Changing a minibinder at the surface of a Prevotella BACON domain

The surface covered by the binder, on a BACON domain-containing protein from Prevotella, was made largely of loops and strands in which aromatic side chains lay among acidic ones. Every structure and binding effect described here was predicted by computation, and none was measured.

Target sequence: MASALLGFASCGDKTDPVGLWDPMEWVADHPGNPTKITAEAKGGTFAVTCTNYSRPWLDSYVTVDGKKVLAVEEGKEWDYRHIKKDWYEIEVKGNTYWLTIEPNTTGKERTLTVYVTAGDIFDTINIVQKKE

Starting binder sequence: NSELYRLIYLALRRDEGQMASRIIAILSGKTDNILARQIIKLAYKHMQAKTKEERQEIRDFIFTLARGL

Computed backbone of the complex, before any changes:
Amino acid sequence: MASALLGFASCGDKTDPVGLWDPMEWVADHPGNPTKITAEAKGGTFAVTCTNYSRPWLDSYVTVDGKKVLAVEEGKEWDYRHIKKDWYEIEVKGNTYWLTIEPNTTGKERTLTVYVTAGDIFDTINIVQKKE
Amino acid sequence: NSELYRLIYLALRRDEGQMASRIIAILSGKTDNILARQIIKLAYKHMQAKTKEERQEIRDFIFTLARGL
């Protein structure tokens, strides 16, 4: 096994409840890496589906252009299935993350990292939106 | 990650019966942090939870939020 060869691998698999969790697995309609989205400047709607966990959710923050942005606002409760901000919206329906990206009028490429989880396992969905 | 994340993580793993009170104690001096306030609210919900499934879900949410501390 890879763990014996490298000495750094985890001790279990998805059937081991002792805190060892399989990596989240993904499908999407776009080619290449399912969790890497290149969005056109005009924006769009994207669906990315986690195939091995039935009810994953969102973390409490995203990263926009390399800077942490809290999803939680003062006076509101954390919403583990929905983030809506100025130019992006993420909604989790079952095991599918729906991302809506608004037109980019900034004249610069911009990035969004969405943090996702199924419990004791974490992943990211990464968006790069073209400037034009 | 912060020292707060580590303390919360240890509480989540070691003492289910006292987990909520330990987390509240850890975060009692940090209530200017919006995520700490959310975690404290979840800890109180954990104390009121009626089922093992609800308690486990709340622990998972606390673990998620602690990553942002």

The 69-residue binder met the target mainly through its third and fourth helices. Helix 3 ran along the target's loop from Val72 to Trp78, while helix 4 lay against Trp57, Asp59, Trp78, Tyr80 and Phe122. Each mutant was made from the working design, the best so far, and compared with it.

Q38N+G68N underperformed the starting design in silico. In helix 3, Gln38 had rested against the target's Val72, Glu77 and Trp78 and hydrogen-bonded to the backbone of Lys76 and Trp78. The shorter Asn kept only the bond to Trp78. In helix 4, Asn68 traded glycine's backbone bond to the target's Lys68 for bonds to its Asp59 and Ser60 and contact with its Tyr61. The binder shifted and its Phe61 left Trp78, so the losses may have outweighed the gains.

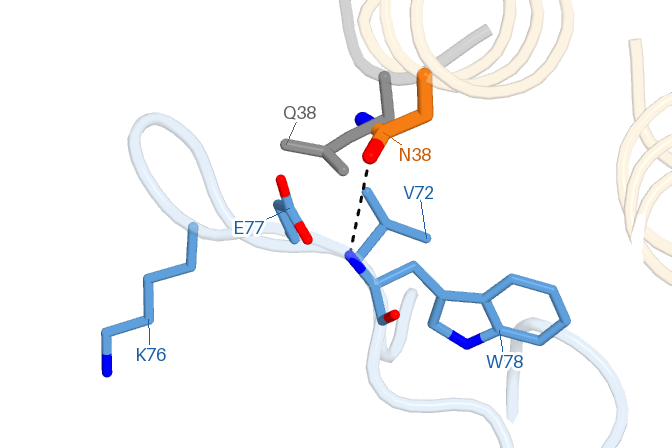
Q38N beside the target's Val72, Lys76, Glu77 and Trp78, with the old side chain gray, the new one orange and target residues blue. Here and below, any dashes link polar atoms that lie close in one sampled model; the text goes by what most predictions agree on, which may be fewer bonds.

L35I+R37Q+K41L+R67Y underperformed by a wide margin, leaving no reliable model of the complex. Leu35 had touched the target's Leu70 and Val72, and Lys41 had grazed Glu77. Arg37 and Arg67 had formed salt bridges with the target's Glu74 and Asp59, which neutral replacements could not make, a plausible cost on an acidic surface.

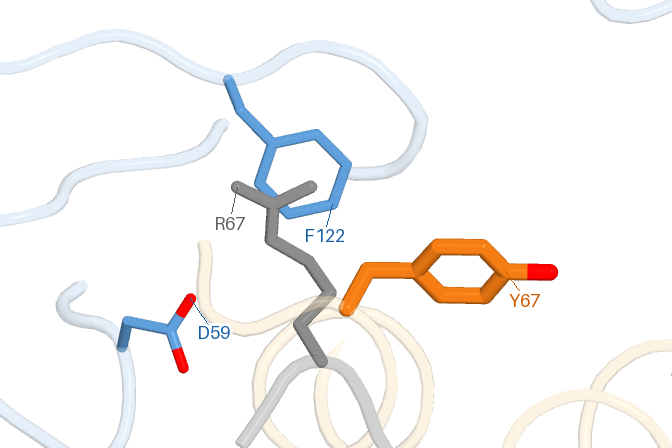
R67Y overlaid on the earlier pose, near the target's Asp59 and Phe122.

R37P+K45R+F61Y+L65R also fell far short in silico, with no dependable placement. Proline removed the charge facing the target's Glu74 and may have disrupted helix 3, whereas Arg45 conserved the charge facing Glu77. Phe61 and Leu65 had both leaned on the target's Trp78, and more polar replacements may have suited its ring poorly.

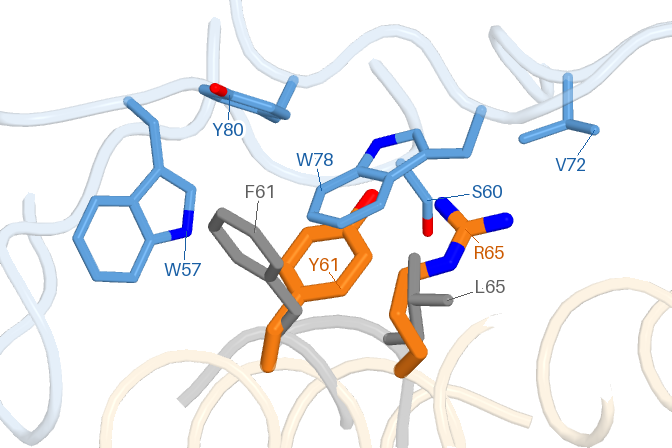
F61Y and L65R overlaid on the earlier pose, among the target's Trp57, Ser60, Val72, Trp78 and Tyr80.

T64H+L65E underperformed heavily, and its binding mode was unresolved. Thr64 had hydrogen-bonded to the target's Trp57 while fitting against Asp59 and Trp78. Histidine may have been too bulky there, and Glu65 put a negative charge where leucine had met Trp78.

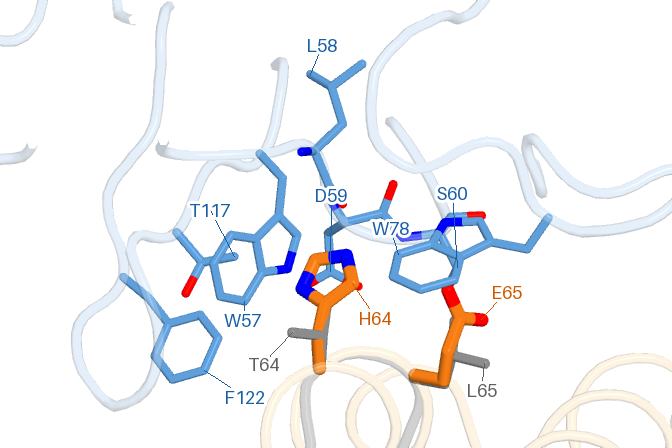
T64H and L65E overlaid on the earlier pose, with target residues including Trp57, Asp59 and Trp78.

With L65Y+G68D, predicted performance again dropped sharply and no trustworthy complex emerged. Tyrosine might have crowded the target's Trp78, and Asp68 might have been repelled by its Asp59.

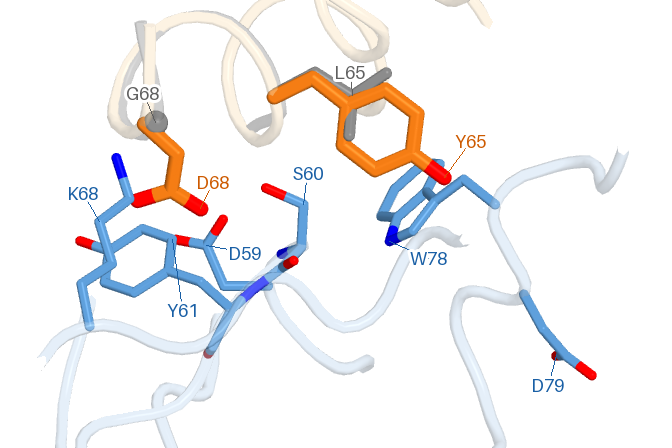
L65Y and G68D overlaid on the earlier pose, with target residues including Asp59, Lys68 and Trp78.

K41L+D60G outperformed the starting design in silico and became the working design. In helix 3, Leu41 settled against the target's Glu77, which lysine had only brushed. In helix 4, Gly60 gave up most of aspartate's contact with the target's Trp57. Elsewhere, Leu35 left Val72 and Gly68 lost its backbone bond. Closer packing or the removal of an acid near an acidic surface could explain the gain, but neither mutation was tested alone.

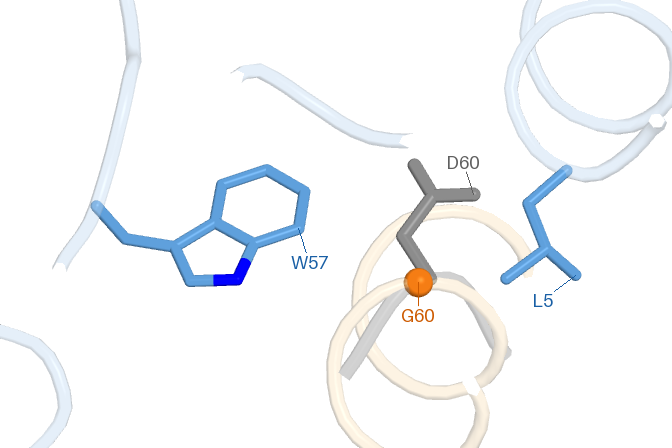
D60G near the target's Leu5 and Trp57, with the old binder overlaid on the new pose.

R59Q+L65F severely underperformed this working design and could not be placed with confidence. Arg59, in helix 4, had lain against the target's Phe8. Losing that long side chain may have mattered, as may forcing another large ring against Trp78.

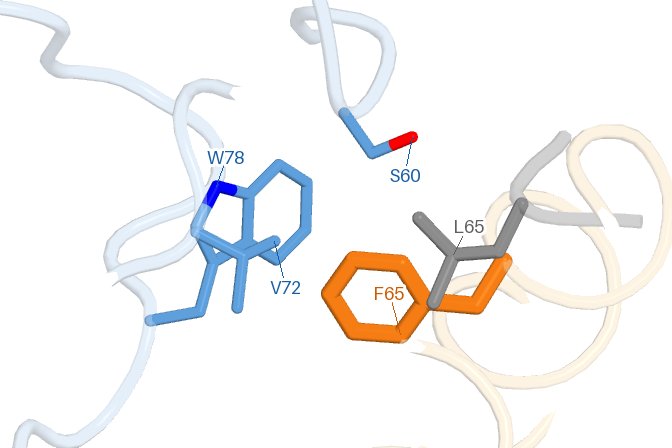
L65F near the target's Ser60, Val72 and Trp78.

L12V+L65A performed about level with the working design and was not kept. Neither residue at position 12, in helix 1, made steady target contact. Ala65 let go of the target's Trp78 and only skimmed Tyr80. As the binder shifted, its Leu42 and Thr64 reached Tyr80 and Arg67 regained a salt bridge to Asp59, perhaps offsetting lost contacts with Glu77, Trp78 and Phe122. Position 65 apparently tolerated shrinking better than enlargement or charge.

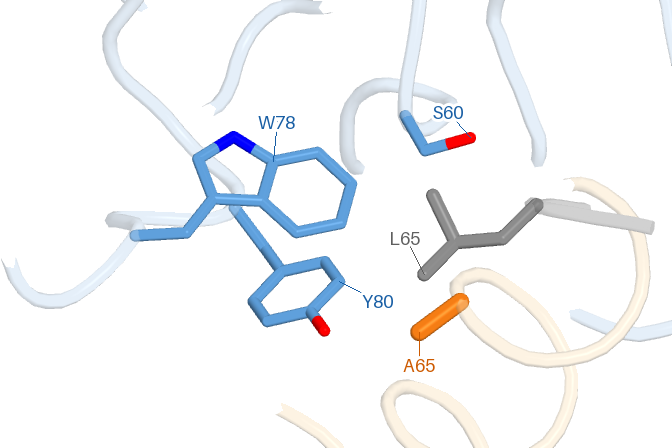
L65A near the target's Ser60, Trp78 and Tyr80.

L41F+L42R+K52E+F61Y underperformed badly in silico. Phe41 still touched the target's Glu77, and position 52 had no steady contact either way. Arg42, however, replaced leucine's packing against Trp78 with a bond to its backbone, and the binder's Tyr61 moved off Trp57 and Trp78 to lie against Asp79 and Tyr80. Gln38 also lost Trp78 as the binder shifted. Uncovering these tryptophans probably cost more than new contacts elsewhere returned.

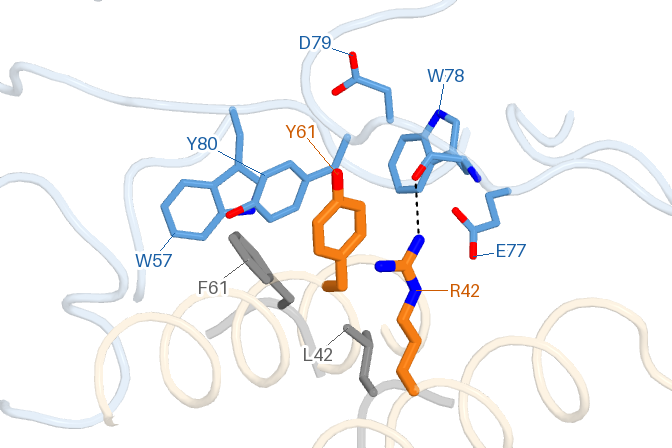
F61Y and L42R among the target's Trp57, Glu77, Trp78, Asp79 and Tyr80.

R37Y+L41G did far worse than the working design, yielding no credible pose. It removed both the charge that paired with the target's Glu74 and the side chain that covered Glu77, and glycine may also have loosened helix 3.

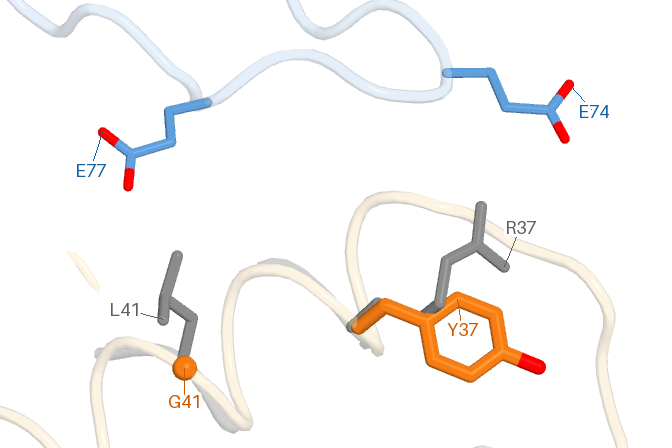
R37Y and L41G overlaid on the earlier pose, opposite the target's Glu74 and Glu77.

Q38E+Q56Y produced another large underperformance. Glu38 abandoned glutamine's contacts along the target's acidic loop and hydrogen-bonded to Tyr80, possibly because of charge repulsion. In helix 4, Tyr56 lost glutamine's contact with the target's Phe8. The binder shifted, pulling Leu41 off Glu77, and Phe61 and Thr64 off Trp78.

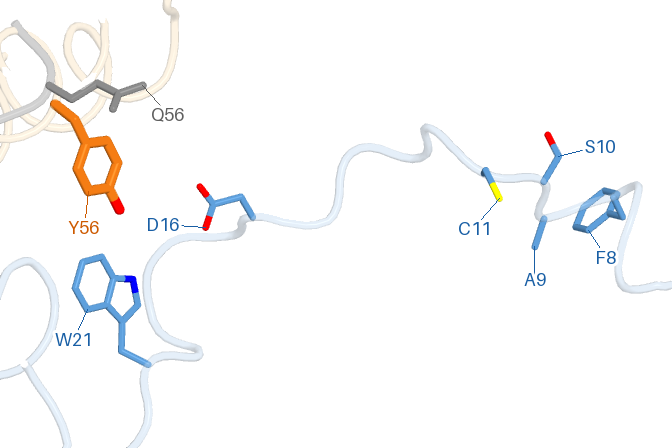
Q56Y with target residues including Phe8, Asp16 and Trp21.

Y9N+R13L+L41K+R59I underperformed greatly in silico. In helix 1, Tyr9 had hydrogen-bonded to the target's Asp16 and Arg13 had grazed its Lys14, while Leu41 and Arg59 had met Glu77 and Phe8. In the shifted pose, none of the replacements held a steady contact, and the blame could not be divided among them.

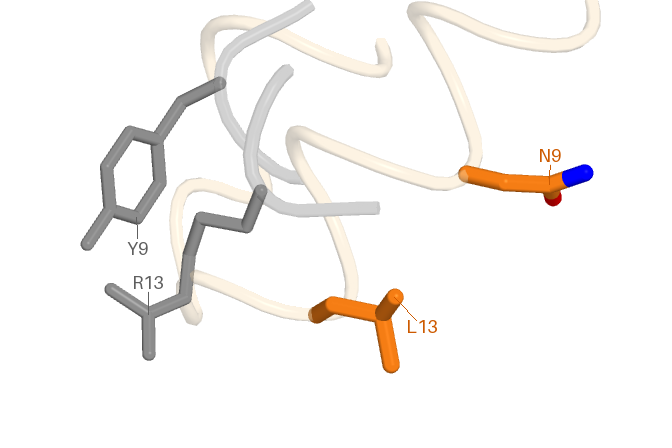
R13L and Y9N, with the old binder overlaid on the new pose and no target residue near enough to draw.

For E57W+R59L, the outcome was a steep underperformance with no convincing complex. Tryptophan could not reproduce the salt bridge from Glu57, in helix 4, to the target's Arg55, and Arg59 was again lost from beside Phe8. An acid seemed to suit this basic spot.

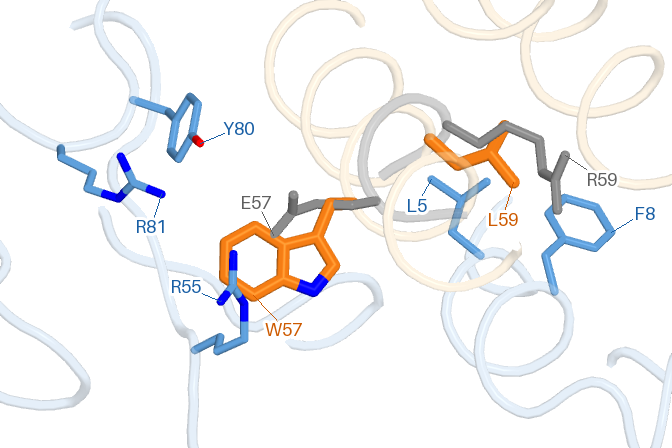
E57W and R59L overlaid on the earlier pose, near the target's Leu5, Phe8, Arg55, Tyr80 and Arg81.

L65F+R67M fell well below the working design, a large loss in silico. Phe65 still reached the target's Trp78, but the binder adopted a different pose. Met67 left arginine's place against Phe122, made a backbone bond to the target's Ser60 and touched its Tyr61. Keeping a contact was evidently not enough to keep the arrangement around it.

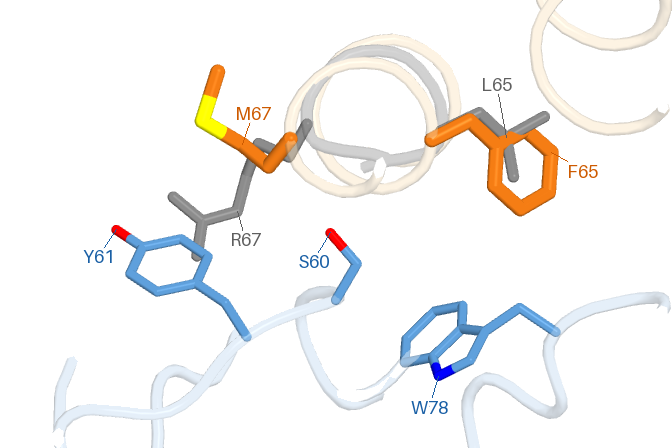
R67M and L65F near the target's Ser60, Tyr61 and Trp78, with the old binder overlaid on the new pose.

Q38N+G68N, now made on top of K41L+D60G, outperformed the working design and replaced it. Asn38 again bonded to the backbone of the target's Trp78, but this time also packed against that residue. Asn68 again engaged the target's Asp59, Ser60 and Tyr61, now replacing a glycine with no steady contact to lose. The binder shifted, Arg67 recovered its salt bridge to Asp59, and Phe61 stayed on Trp78. These differences may explain why the same mutations hurt in one background and helped in another.

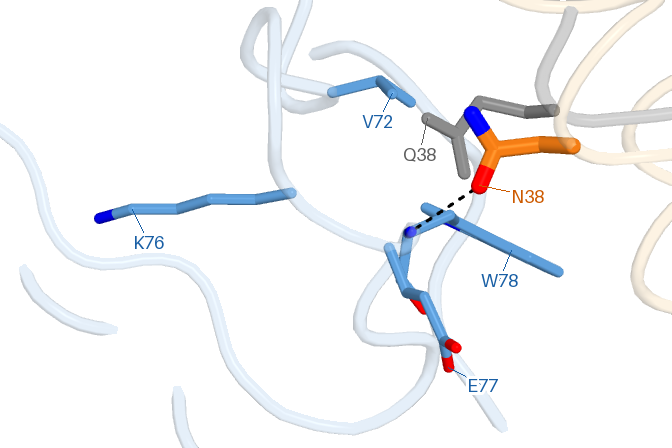
Q38N in the K41L+D60G background, beside the target's Val72, Lys76, Glu77 and Trp78.

Y5F+K30H+K52P+F61L outperformed that design in silico and was carried forward. Tyr5 in helix 1 and Lys52 in helix 4 had made only glancing contacts, Lys30 in a loop had made no steady one, and their replacements held none. Leu61 preserved phenylalanine's contacts with the target's Trp57, Trp78 and Tyr80, so a ring was not required there. Phe63 lost the target's Phe8. The contacts offered no clear reason for the gain.

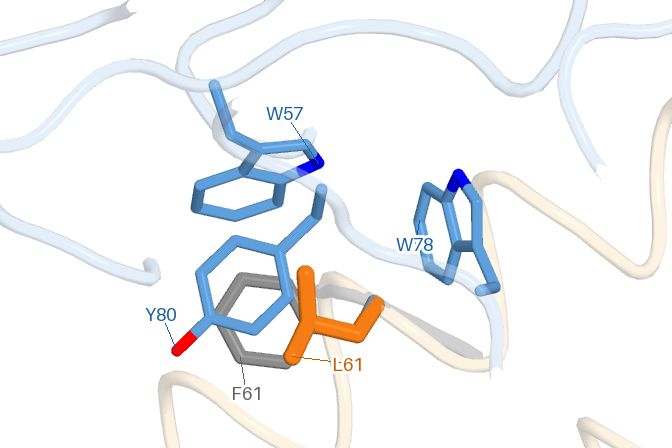
F61L among the target's Trp57, Trp78 and Tyr80.

That mutant was the overall best. Carrying Y5F+K30H+Q38N+K41L+K52P+D60G+F61L+G68N, it far outperformed the start in silico, with a confidently predicted interface.

Final binder sequence: NSELFRLIYLALRRDEGQMASRIIAILSGHTDNILARNIILLAYKHMQAKTPEERQEIRGLIFTLARNL

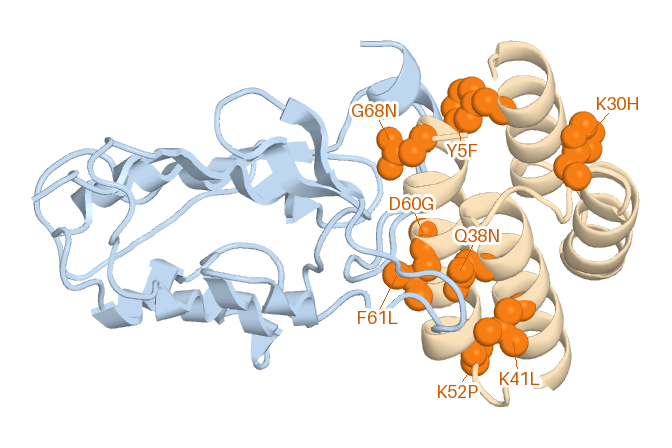
The final complex, with the target pale blue, the binder pale orange and side chains differing from the start as orange spheres.

The predictions favored covering the target's aromatic patch with moderately sized side chains: Leu61 against Trp57, Trp78 and Tyr80, Leu42 and Leu65 against Trp78, and Thr64 bonded to Trp57. The binder's Ile34 on Val72, Leu41 on Glu77 and Phe63 on Phe122 extended the packing. Around it, the favored design matched charges, with its Arg37, Lys45 and Arg67 facing Glu74, Glu77 and Asp59, and its Glu57 facing Arg55 and Arg81. Asparagines at binder positions 38 and 68 supplied hydrogen bonds, but helped only once Leu41 and Gly60 were present.

The predictions disfavored mutants with aromatic or charged residues at binder position 65, tyrosine at 61, acids at 38 or 68, or replacements for Arg37, Arg59 or Arg67. Because those mutations always came with others, each is best treated as a caution rather than a rule.